# Reshaping a minibinder for a Myxococcales-restricted protein

A phenylalanine on one of the target's helices, next to an arginine, offered an aromatic ring around which several binder side chains gathered. The target was a Myxococcales-restricted protein of the TIGR02265 family from Archangiaceae, possibly a single domain of it, and its partner was a 91-residue minibinder.

Target sequence: MGFEKQDREQYSGSLFKACLSGLDSMGLRSVVRTMVPPHVQRLMDAPPPPTAWREGDELMLLFNAVQRLQGQDGLRQLGYAAMNGSMGRFLKPLMQTVFSRYGRGPAALFQHLDSIFRPFFQELDFQFLADGARSGTVQIRSKHPKGPASWAAWEGALRILFDECGITAGVISPAVLSEGGHLSSMRVRW

Starting binder sequence: SSALEKEIEAILRRIGALVRVDLTEEQIKRIARKGARSKMVLNHIQSVADLVDENVDTPEFEDDLPMFQALIRFLINLVENGFGGKDDDDD

Co-folded model of the target and the binder:
């Protein structure tokens, strides 16, 4: 059971602009613009300042358009493209710092997710619960509830960790949502 | 403080001003001291400074300010807490 009664999300201008950059890299920005209402079109044309915070349906409507075009895999691809395009070069020094301390590999990154991501997503808490040498569960807790589409985008975004390790066989299972959209659990293996 | 510590302090004052983060004098001195004693911390400081220098004159810099500020928050946390809550070994 999702939280379908919640169609509003809190998000930053930085996050919204990252999503637009992701759409550009996928070649989808123009077509998605034709699929959303005028108030979302205006926001796409004049995005909020990166430090601004908003609450509304705009992110959900943007994600719904991507889902109609390319399904859940499209949402994952958007999340990856947004993360890699907007944050990749900023995340790389952080991931290299983790490698220099704890050794190169997905386990090192997953065990230190909060240190890597919290500086960029101060409203999120990250935890990794290992259940094997090459597997475990990523838990992401949000102060503000997020919809299934936003969590699907996060599944895609986390793939950047496997990329940094040079791992192509990594698997991130679909998010299991709980606590009214405040908690997402994603099983990972590599 | 050593010559390396003073150089790091100057870097921190410069990048903090450029990305609009008000580092306190105590933070600057702590980070510089740790950077002089830990290659990991020094390398991170240099990486952030390089990214700032590569981007400061670009039209995208203002849009990227939250990202640079996040890198500085990571640096502060790394110095204050380390990974796992213990001081880093001197490198």
């Amino acid at each position: 059971m999702g939280f379908e009664k919640q169609d509003r999300e809190q998000y930053s201008g930085s996050l919204f602009k990252a999503c637009l950059s992701g759409l550009d890299s996928m070649g989808l920005r123009s077509v998605v613009r034709t699929m959303v209402p005028p108030h979302v079109q205006r926001l796409m044309d004049a995005p909020p300042p990166p430090t601004a915070w908003r609450e509304g349906d705009e992110l959900m409507l943007l994600f719904n358009a991507v889902q109609r075009l390319q399904g859940q895999d499209g949402l994952r691809q958007l999340g990856y493209a947004a993360m890699n395009g907007s944050m990749g070069r900023f995340l790389k020094p952080l991931m290299q710092t983790v490698f220099s301390r704890y050794g190169r590999g997905p386990a090192a990154l997953f065990q230190h997710l909060d240190s890597i991501f919290r500086p960029f997503f101060q409203e999120l808490d990250f935890q990794f619960l290992a259940d094997g040498a090459r597997s475990g569960t990523v838990q992401i807790r949000s102060k503000h509830p997020k919809g299934p589409a936003s969590w699907a985008a996060w599944e895609g975004a986390l793939r950047i960790l496997f990329d940094e390790c040079g791992i192509t066989a990594g698997v991130i299972s679909p998010a299991v949502l709980s606590e009214g959209g405040h908690l997402s659990s994603m099983r990972v293996r590599w | 403080s050593s010559a390396l510590e003073k150089e790091i302090e100057a870097i921190l004052r410069r990048i903090g001003a450029l990305v609009r983060v008000d580092l306190t004098e105590e933070q600057i001195k702590r980070i510089a001291r740790k950077g002089a004693r830990s290659k990991m911390v020094l390398n991170h400081i240099q990486s952030v400074a390089d990214l700032v220098d590569e981007n400061v004159d670009t039209p995208e810099f203002e849009d990227d300010l939250p990202m640079f500020q996040a890198l500085i928050r990571f640096l502060i946390n790394l110095v204050e807490n380390g990974f796992g809550g213990k001081d880093d070994d001197d490198d």

Every structure and outcome here was predicted by a model, and none was measured in an experiment. Each variant was made from, and compared with, the best design up to that point, called the parent sequence.

## Helix 4 and its charged border

With Leu78Arg in place on the binder's helix 4, the target was predicted to be engaged far worse than by the parent sequence. Leucine had only grazed the target's Thr97. Arginine formed a hydrogen bond to target Ser115, but binder Arg73 lost its hydrogen bonds to the target's Gln122 and Pro119 backbone. Fitting a long, charged side chain here may have cost more than the new bond returned.

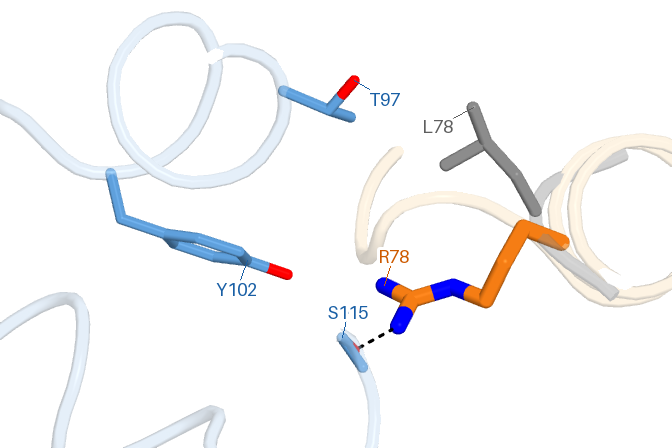
Leu78Arg, with the old side chain in gray, the new one in orange, and target residues Thr97, Tyr102 and Ser115 in blue. Each close-up shows one of several predicted models, with close polar atoms joined by dashes; some don't hold up in repeat predictions, and the text doesn't count them.

The computed effect of Phe68Gly on affinity was detrimental. This helix 4 ring had rested against the target's Phe90, which glycine scarcely reached. Contacts gained elsewhere, including a hydrogen bond from binder Asp64 to target Ser86, did not compensate. Lost hydrophobic cover was a likely cause, and glycine also tends to destabilize helices.

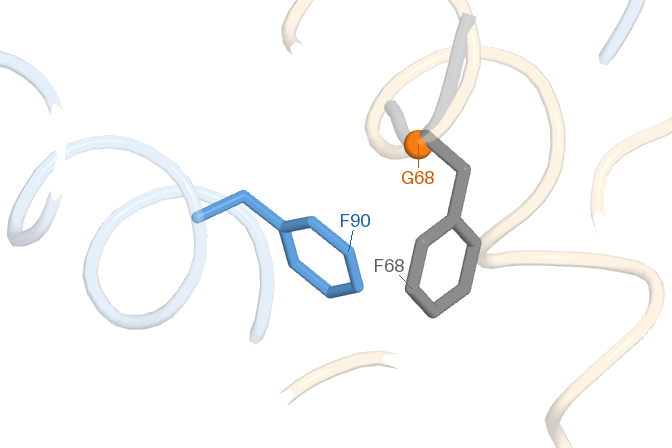
Phe68Gly beside target Phe90.

The predicted consequence of Asp63Arg+Arg73Phe, both on helix 4, was weakened binding. Binder Asp63 had formed a salt bridge with target Lys17, whereas arginine brought a like charge close to it. At binder position 73, phenylalanine gave up the hydrogen bonds to the target's Gln122 and Pro119 backbone and found no lasting contact. Either substitution could have been responsible.

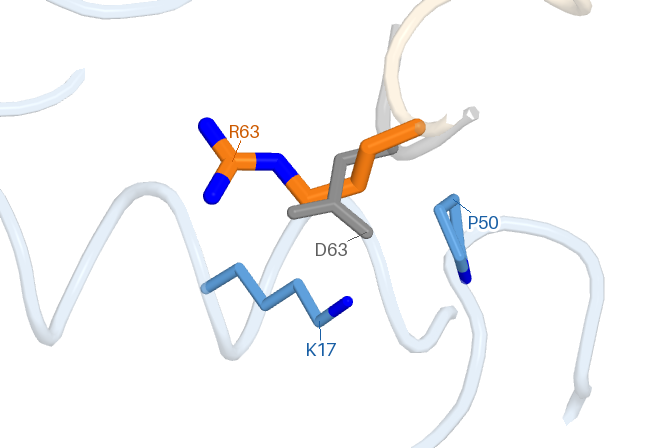
Asp63Arg with target Lys17 and Pro50.

Once Asp64Lys was made on the same helix, the binder was expected to grip the target more loosely than the parent sequence did. Lysine still lay against target Phe90, but the salt bridge to target Arg89 was gone. That arginine paired with binder Glu54 instead and lost its hydrogen bond with binder Asn55. The original pairing apparently suited it better.

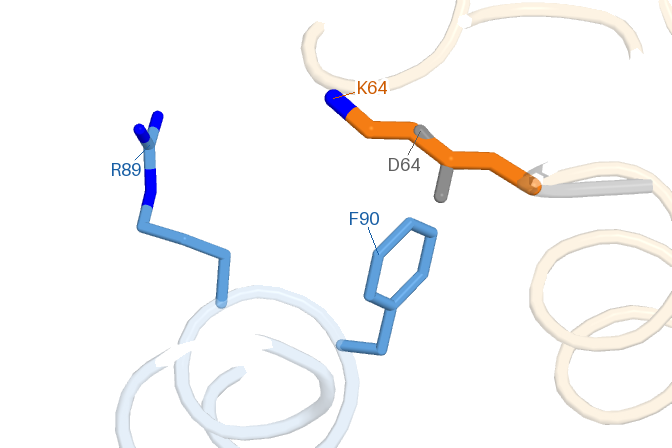
Asp64Lys next to target Arg89 and Phe90.

## The hydrophobic center and the adjoining loop

With Leu51Asn+Phe83Ile in place, the modelled binder engaged the target less well than the parent sequence. On binder helix 3, position 51 traded nonpolar contact with target Phe90 for a hydrogen bond to Arg89. In the loop after helix 4, isoleucine kept phenylalanine's contacts with target Thr97, Val98, Tyr102 and His112, but not Ser115. Uncovering Phe90 was a plausible cost, although the two substitutions could not be separated.

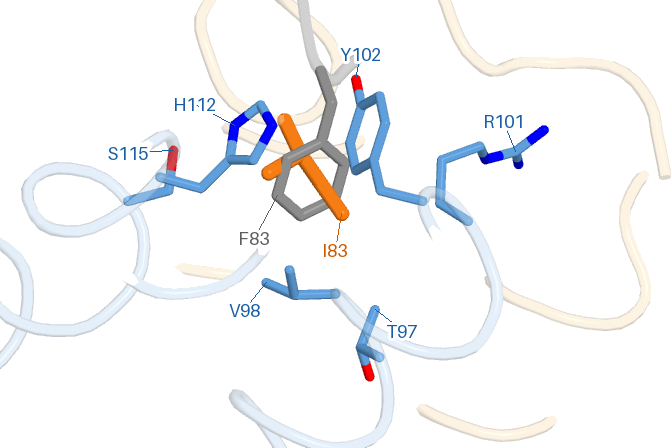
Phe83Ile among target Thr97, Val98, Arg101, Tyr102, His112 and Ser115.

The predicted effect of Phe68Asp+Phe74Leu on affinity was severely detrimental. In the parent's helix 4, Phe68 had met target Phe90, and Phe74 had spanned target Leu94, Thr97, Ser115 and Pro119. The variant could not be placed reliably on the target, so its contacts were unknown. Introducing a charge beside a nonpolar surface while shrinking another hydrophobic side chain probably undermined the center of the interface.

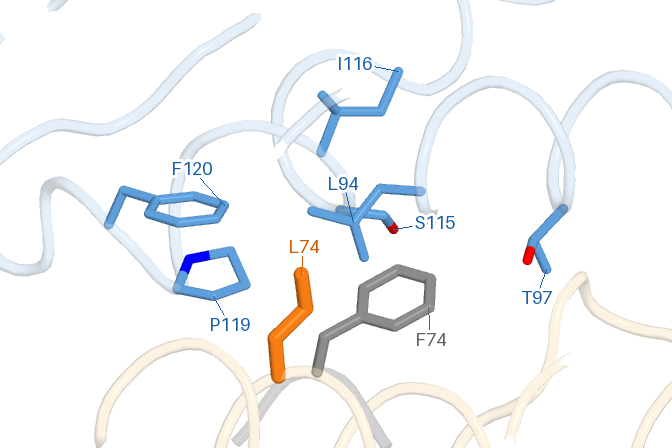
Phe74Leu, with the variant laid onto the earlier design's pose, among target Leu94, Thr97, Ser115, Ile116, Pro119 and Phe120.

The computed consequence of Met67Arg+Leu71Gly was greatly weakened binding. Also on helix 4, binder Met67 had nestled among target Met87, Phe90 and Phe120, while Leu71 had covered target Phe90 and Leu94. Again no trustworthy bound arrangement emerged. Burying a charge and leaving a cavity are both usually costly, and either or both may have mattered.

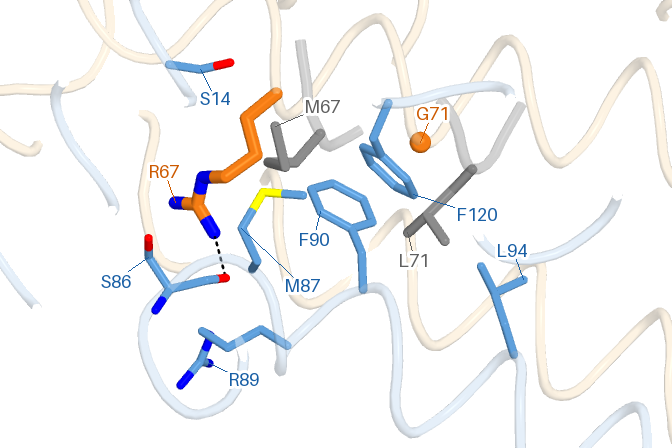
Met67Arg+Leu71Gly, with target residues including Met87, Phe90, Leu94 and Phe120.

Once Gly84Ile was made in the binder's loop, the predicted grip was about as tight as that of the parent sequence. Glycine had made no consistent contact, and isoleucine only brushed target Tyr102 and His112, presumably burying too little surface to matter. The substitution was not kept.

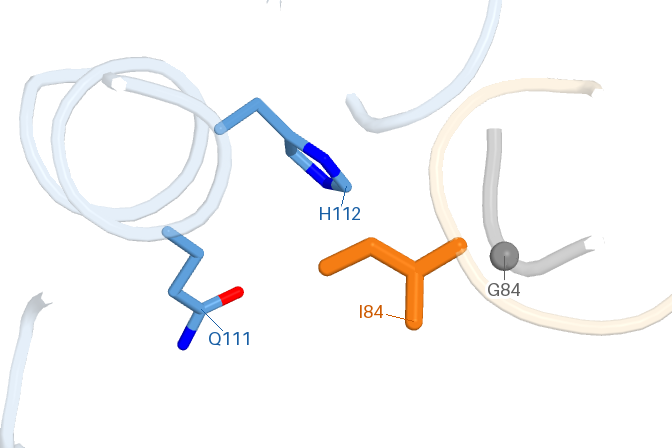
Gly84Ile near target Gln111 and His112.

## Around the target's Arg89 and Phe90

Essentially no effect on affinity was expected from Asp63Gly+Phe68Ile. Glycine abandoned the salt bridge to target Lys17, while isoleucine maintained contact with target Phe90. Elsewhere, binder Asn55 and Arg73 lost hydrogen bonds, as binder Met40 and Leu71 reached target Ser100 and Phe120, respectively. Unless opposing effects cancelled, the Lys17 bridge was dispensable and position 68 needed hydrophobic bulk more than a ring.

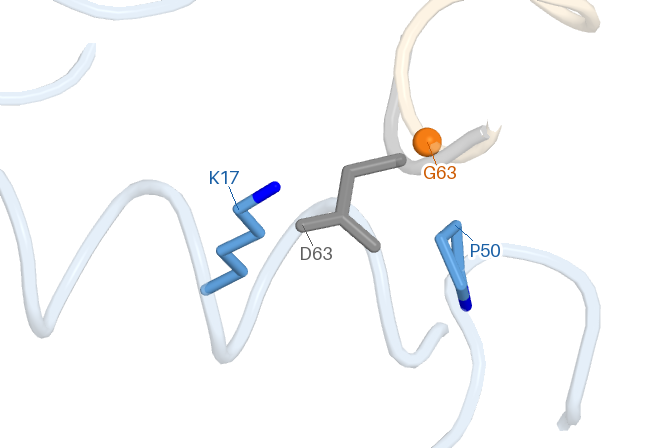
Asp63Gly with target Lys17 and Pro50.

With Leu51Tyr in place on helix 3, the target was predicted to be engaged worse than by the parent sequence. Tyrosine leaned against target Arg89 instead of Phe90. The earlier asparagine had shifted in the same way, suggesting that leucine's value lay in covering Phe90.

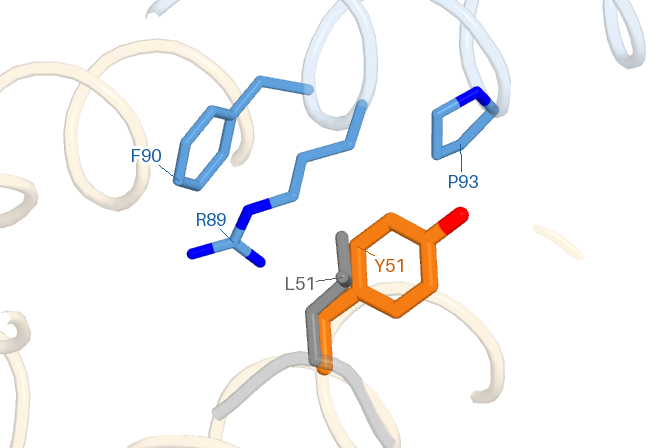
Leu51Tyr beside target Arg89, Phe90 and Pro93.

The modelled effect of Met67Gln on affinity was negligible. Glutamine retained methionine's contacts with target Met87, Phe90 and Phe120 and added a hydrogen bond to target Ser14. An uncharged side chain of similar length could apparently fill this space, perhaps because its polar tip found a partner.

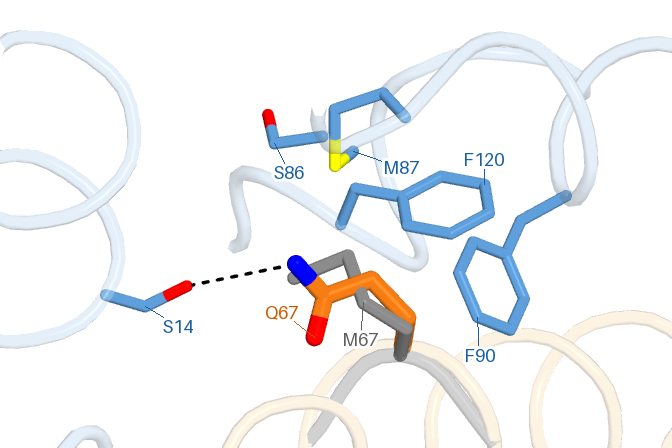
Met67Gln among target Ser14, Ser86, Met87, Phe90 and Phe120.

The predicted consequence of Asn55Gln, on helix 3, was preserved binding. Both amides formed a hydrogen bond to target Arg89, so the added length changed little. None of these variants was carried forward, and the starting design remained the parent sequence.

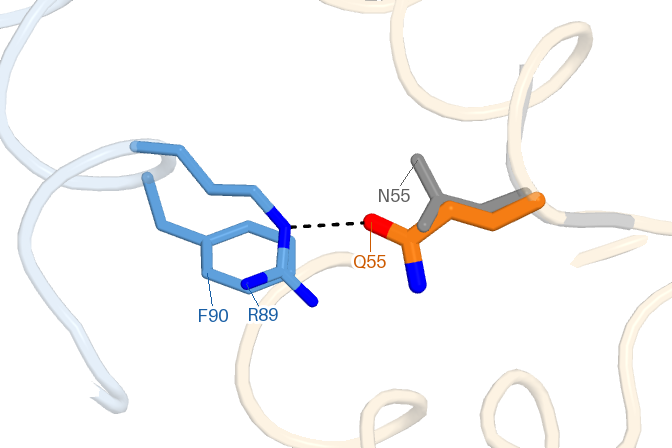
Asn55Gln next to target Arg89 and Phe90.

## The loop facing the target's Tyr102

Once Phe83Leu was made, the binder was predicted to grip the target more tightly, and this variant became the parent sequence. Leucine kept contact with target Val98 and Tyr102, gained Arg101, and gave up the ring's packing against Thr97, His112 and Ser115. Its backbone hydrogen bond switched from target Tyr102 to His112. The smaller side chain may have let the loop settle more comfortably, though the contacts alone did not establish why. Isoleucine had been tried here only alongside Leu51Asn, so it offered no clean comparison.

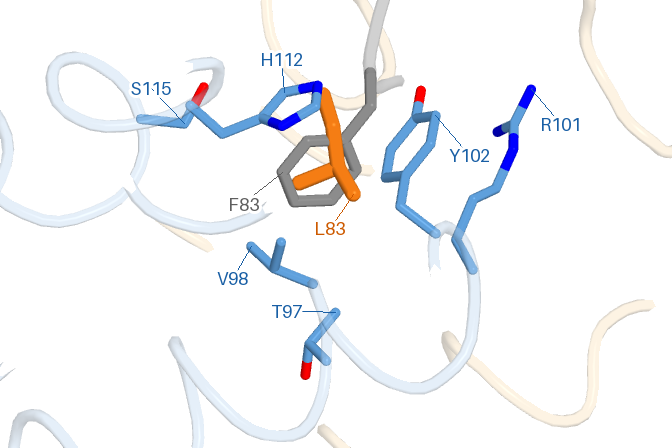
Phe83Leu among target Thr97, Val98, Arg101, Tyr102, His112 and Ser115.

## Along helices 3 and 4

With Gln46Leu in place, the target was engaged about as well as by the parent sequence, according to the prediction. Neither side chain at this helix 3 position stayed in touch with the target, so the added hydrophobic surface presumably had nothing to cover. Glutamine was retained.

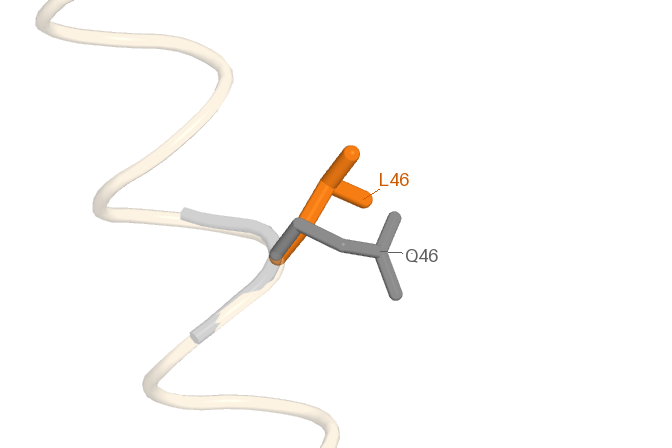
Gln46Leu, with no target residue close enough to be drawn.

The computed effect of His44Phe+Ser47Asn on affinity was beneficial, and both helix 3 substitutions were carried forward. In the parent, His44 had lain against target Pro93 and Leu94 and formed a hydrogen bond to Thr97. Phenylalanine kept the nonpolar contacts without that bond, while binder Asn47 settled against Pro93, which serine had only skimmed. Binder Leu83 also lost its backbone bond to target His112. Better coverage around Pro93 may have outweighed these losses, but neither substitution could be credited alone.

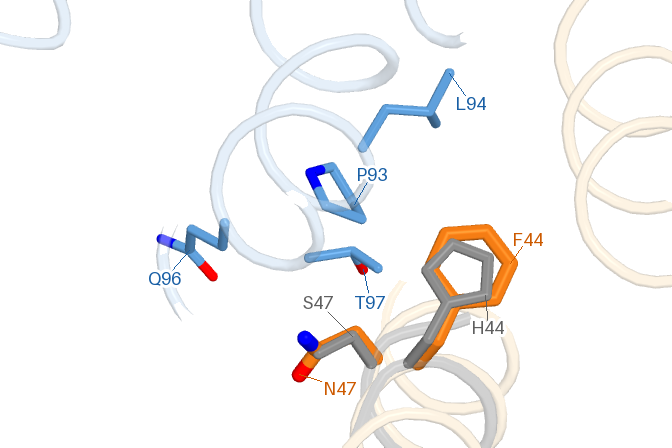
His44Phe+Ser47Asn with target Pro93, Leu94, Gln96 and Thr97.

The predicted consequence of Ala70Ile was strengthened binding, and it too entered the parent sequence. Both side chains at this helix 4 position touched target Pro119 and Phe120, but isoleucine probably filled the space more completely. Binder Leu71 shifted from target Phe90 to Phe120, and binder Met40 reached target Ser100. Meanwhile, binder Arg73 lost its bond to the target's Pro119 backbone, and binder Phe74 parted from target Thr97.

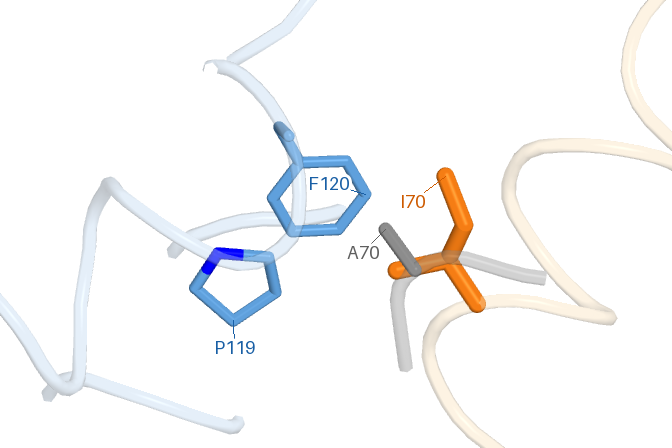
Ala70Ile beside target Pro119 and Phe120.

Once Phe44Trp+Asp63Arg was made, the binder was expected to grip far more loosely than the parent sequence, and the pair was dropped. Tryptophan kept contact with target Pro93 and Leu94 and extended to Thr97, which binder Leu78 no longer touched. Arginine forfeited the salt bridge to target Lys17, although binder Leu71 regained target Phe90. Crowding by the larger ring or charge repulsion could have contributed. Asp63Arg had now appeared in two poorer variants, but never alone.

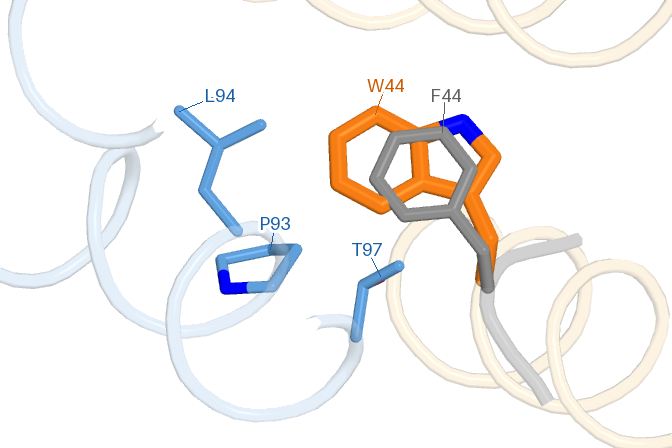
Phe44Trp with target Pro93, Leu94 and Thr97.

## The whole interface

The best design carried Phe83Leu+His44Phe+Ser47Asn+Ala70Ile. It was predicted to bind far better than the starting design, with a confidently modelled interface.

Final binder sequence: SSALEKEIEAILRRIGALVRVDLTEEQIKRIARKGARSKMVLNFIQNVADLVDENVDTPEFEDDLPMFQILIRFLINLVENGLGGKDDDDD

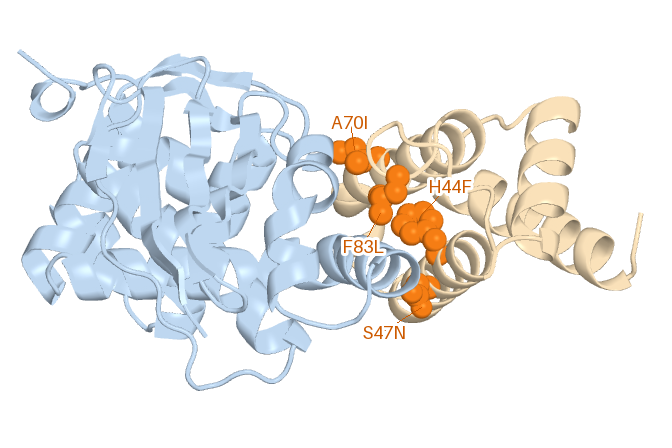
The final complex, with the target in pale blue, the binder in pale orange, and side chains that differ from the start as orange spheres.

The predictions favored broad hydrophobic cover over the target's Phe90, Pro93, Leu94, Pro119 and Phe120. On the binder, this meant leucine at 51, a substantial nonpolar residue at 68, isoleucine rather than alanine at 70, and Phe44 together with Asn47. Met67, Leu71 and Phe74 completed the center, with glutamine tolerated at 67. In the loop, leucine was preferred to phenylalanine at 83, facing target Val98 and Tyr102. At the polar border, the predictions favored aspartate over lysine at binder position 64, opposite target Arg89, and accepted either amide at 55.

They argued against arginine at binder position 78, tyrosine at 51 and glycine at 68, and especially against adding a charge to the center while shrinking another of its side chains. Arginine at 63 and tryptophan at 44 were suspect on paired evidence only. Extra hydrophobic bulk brought no predicted gain at 46 or 84, where there was little target surface to meet it.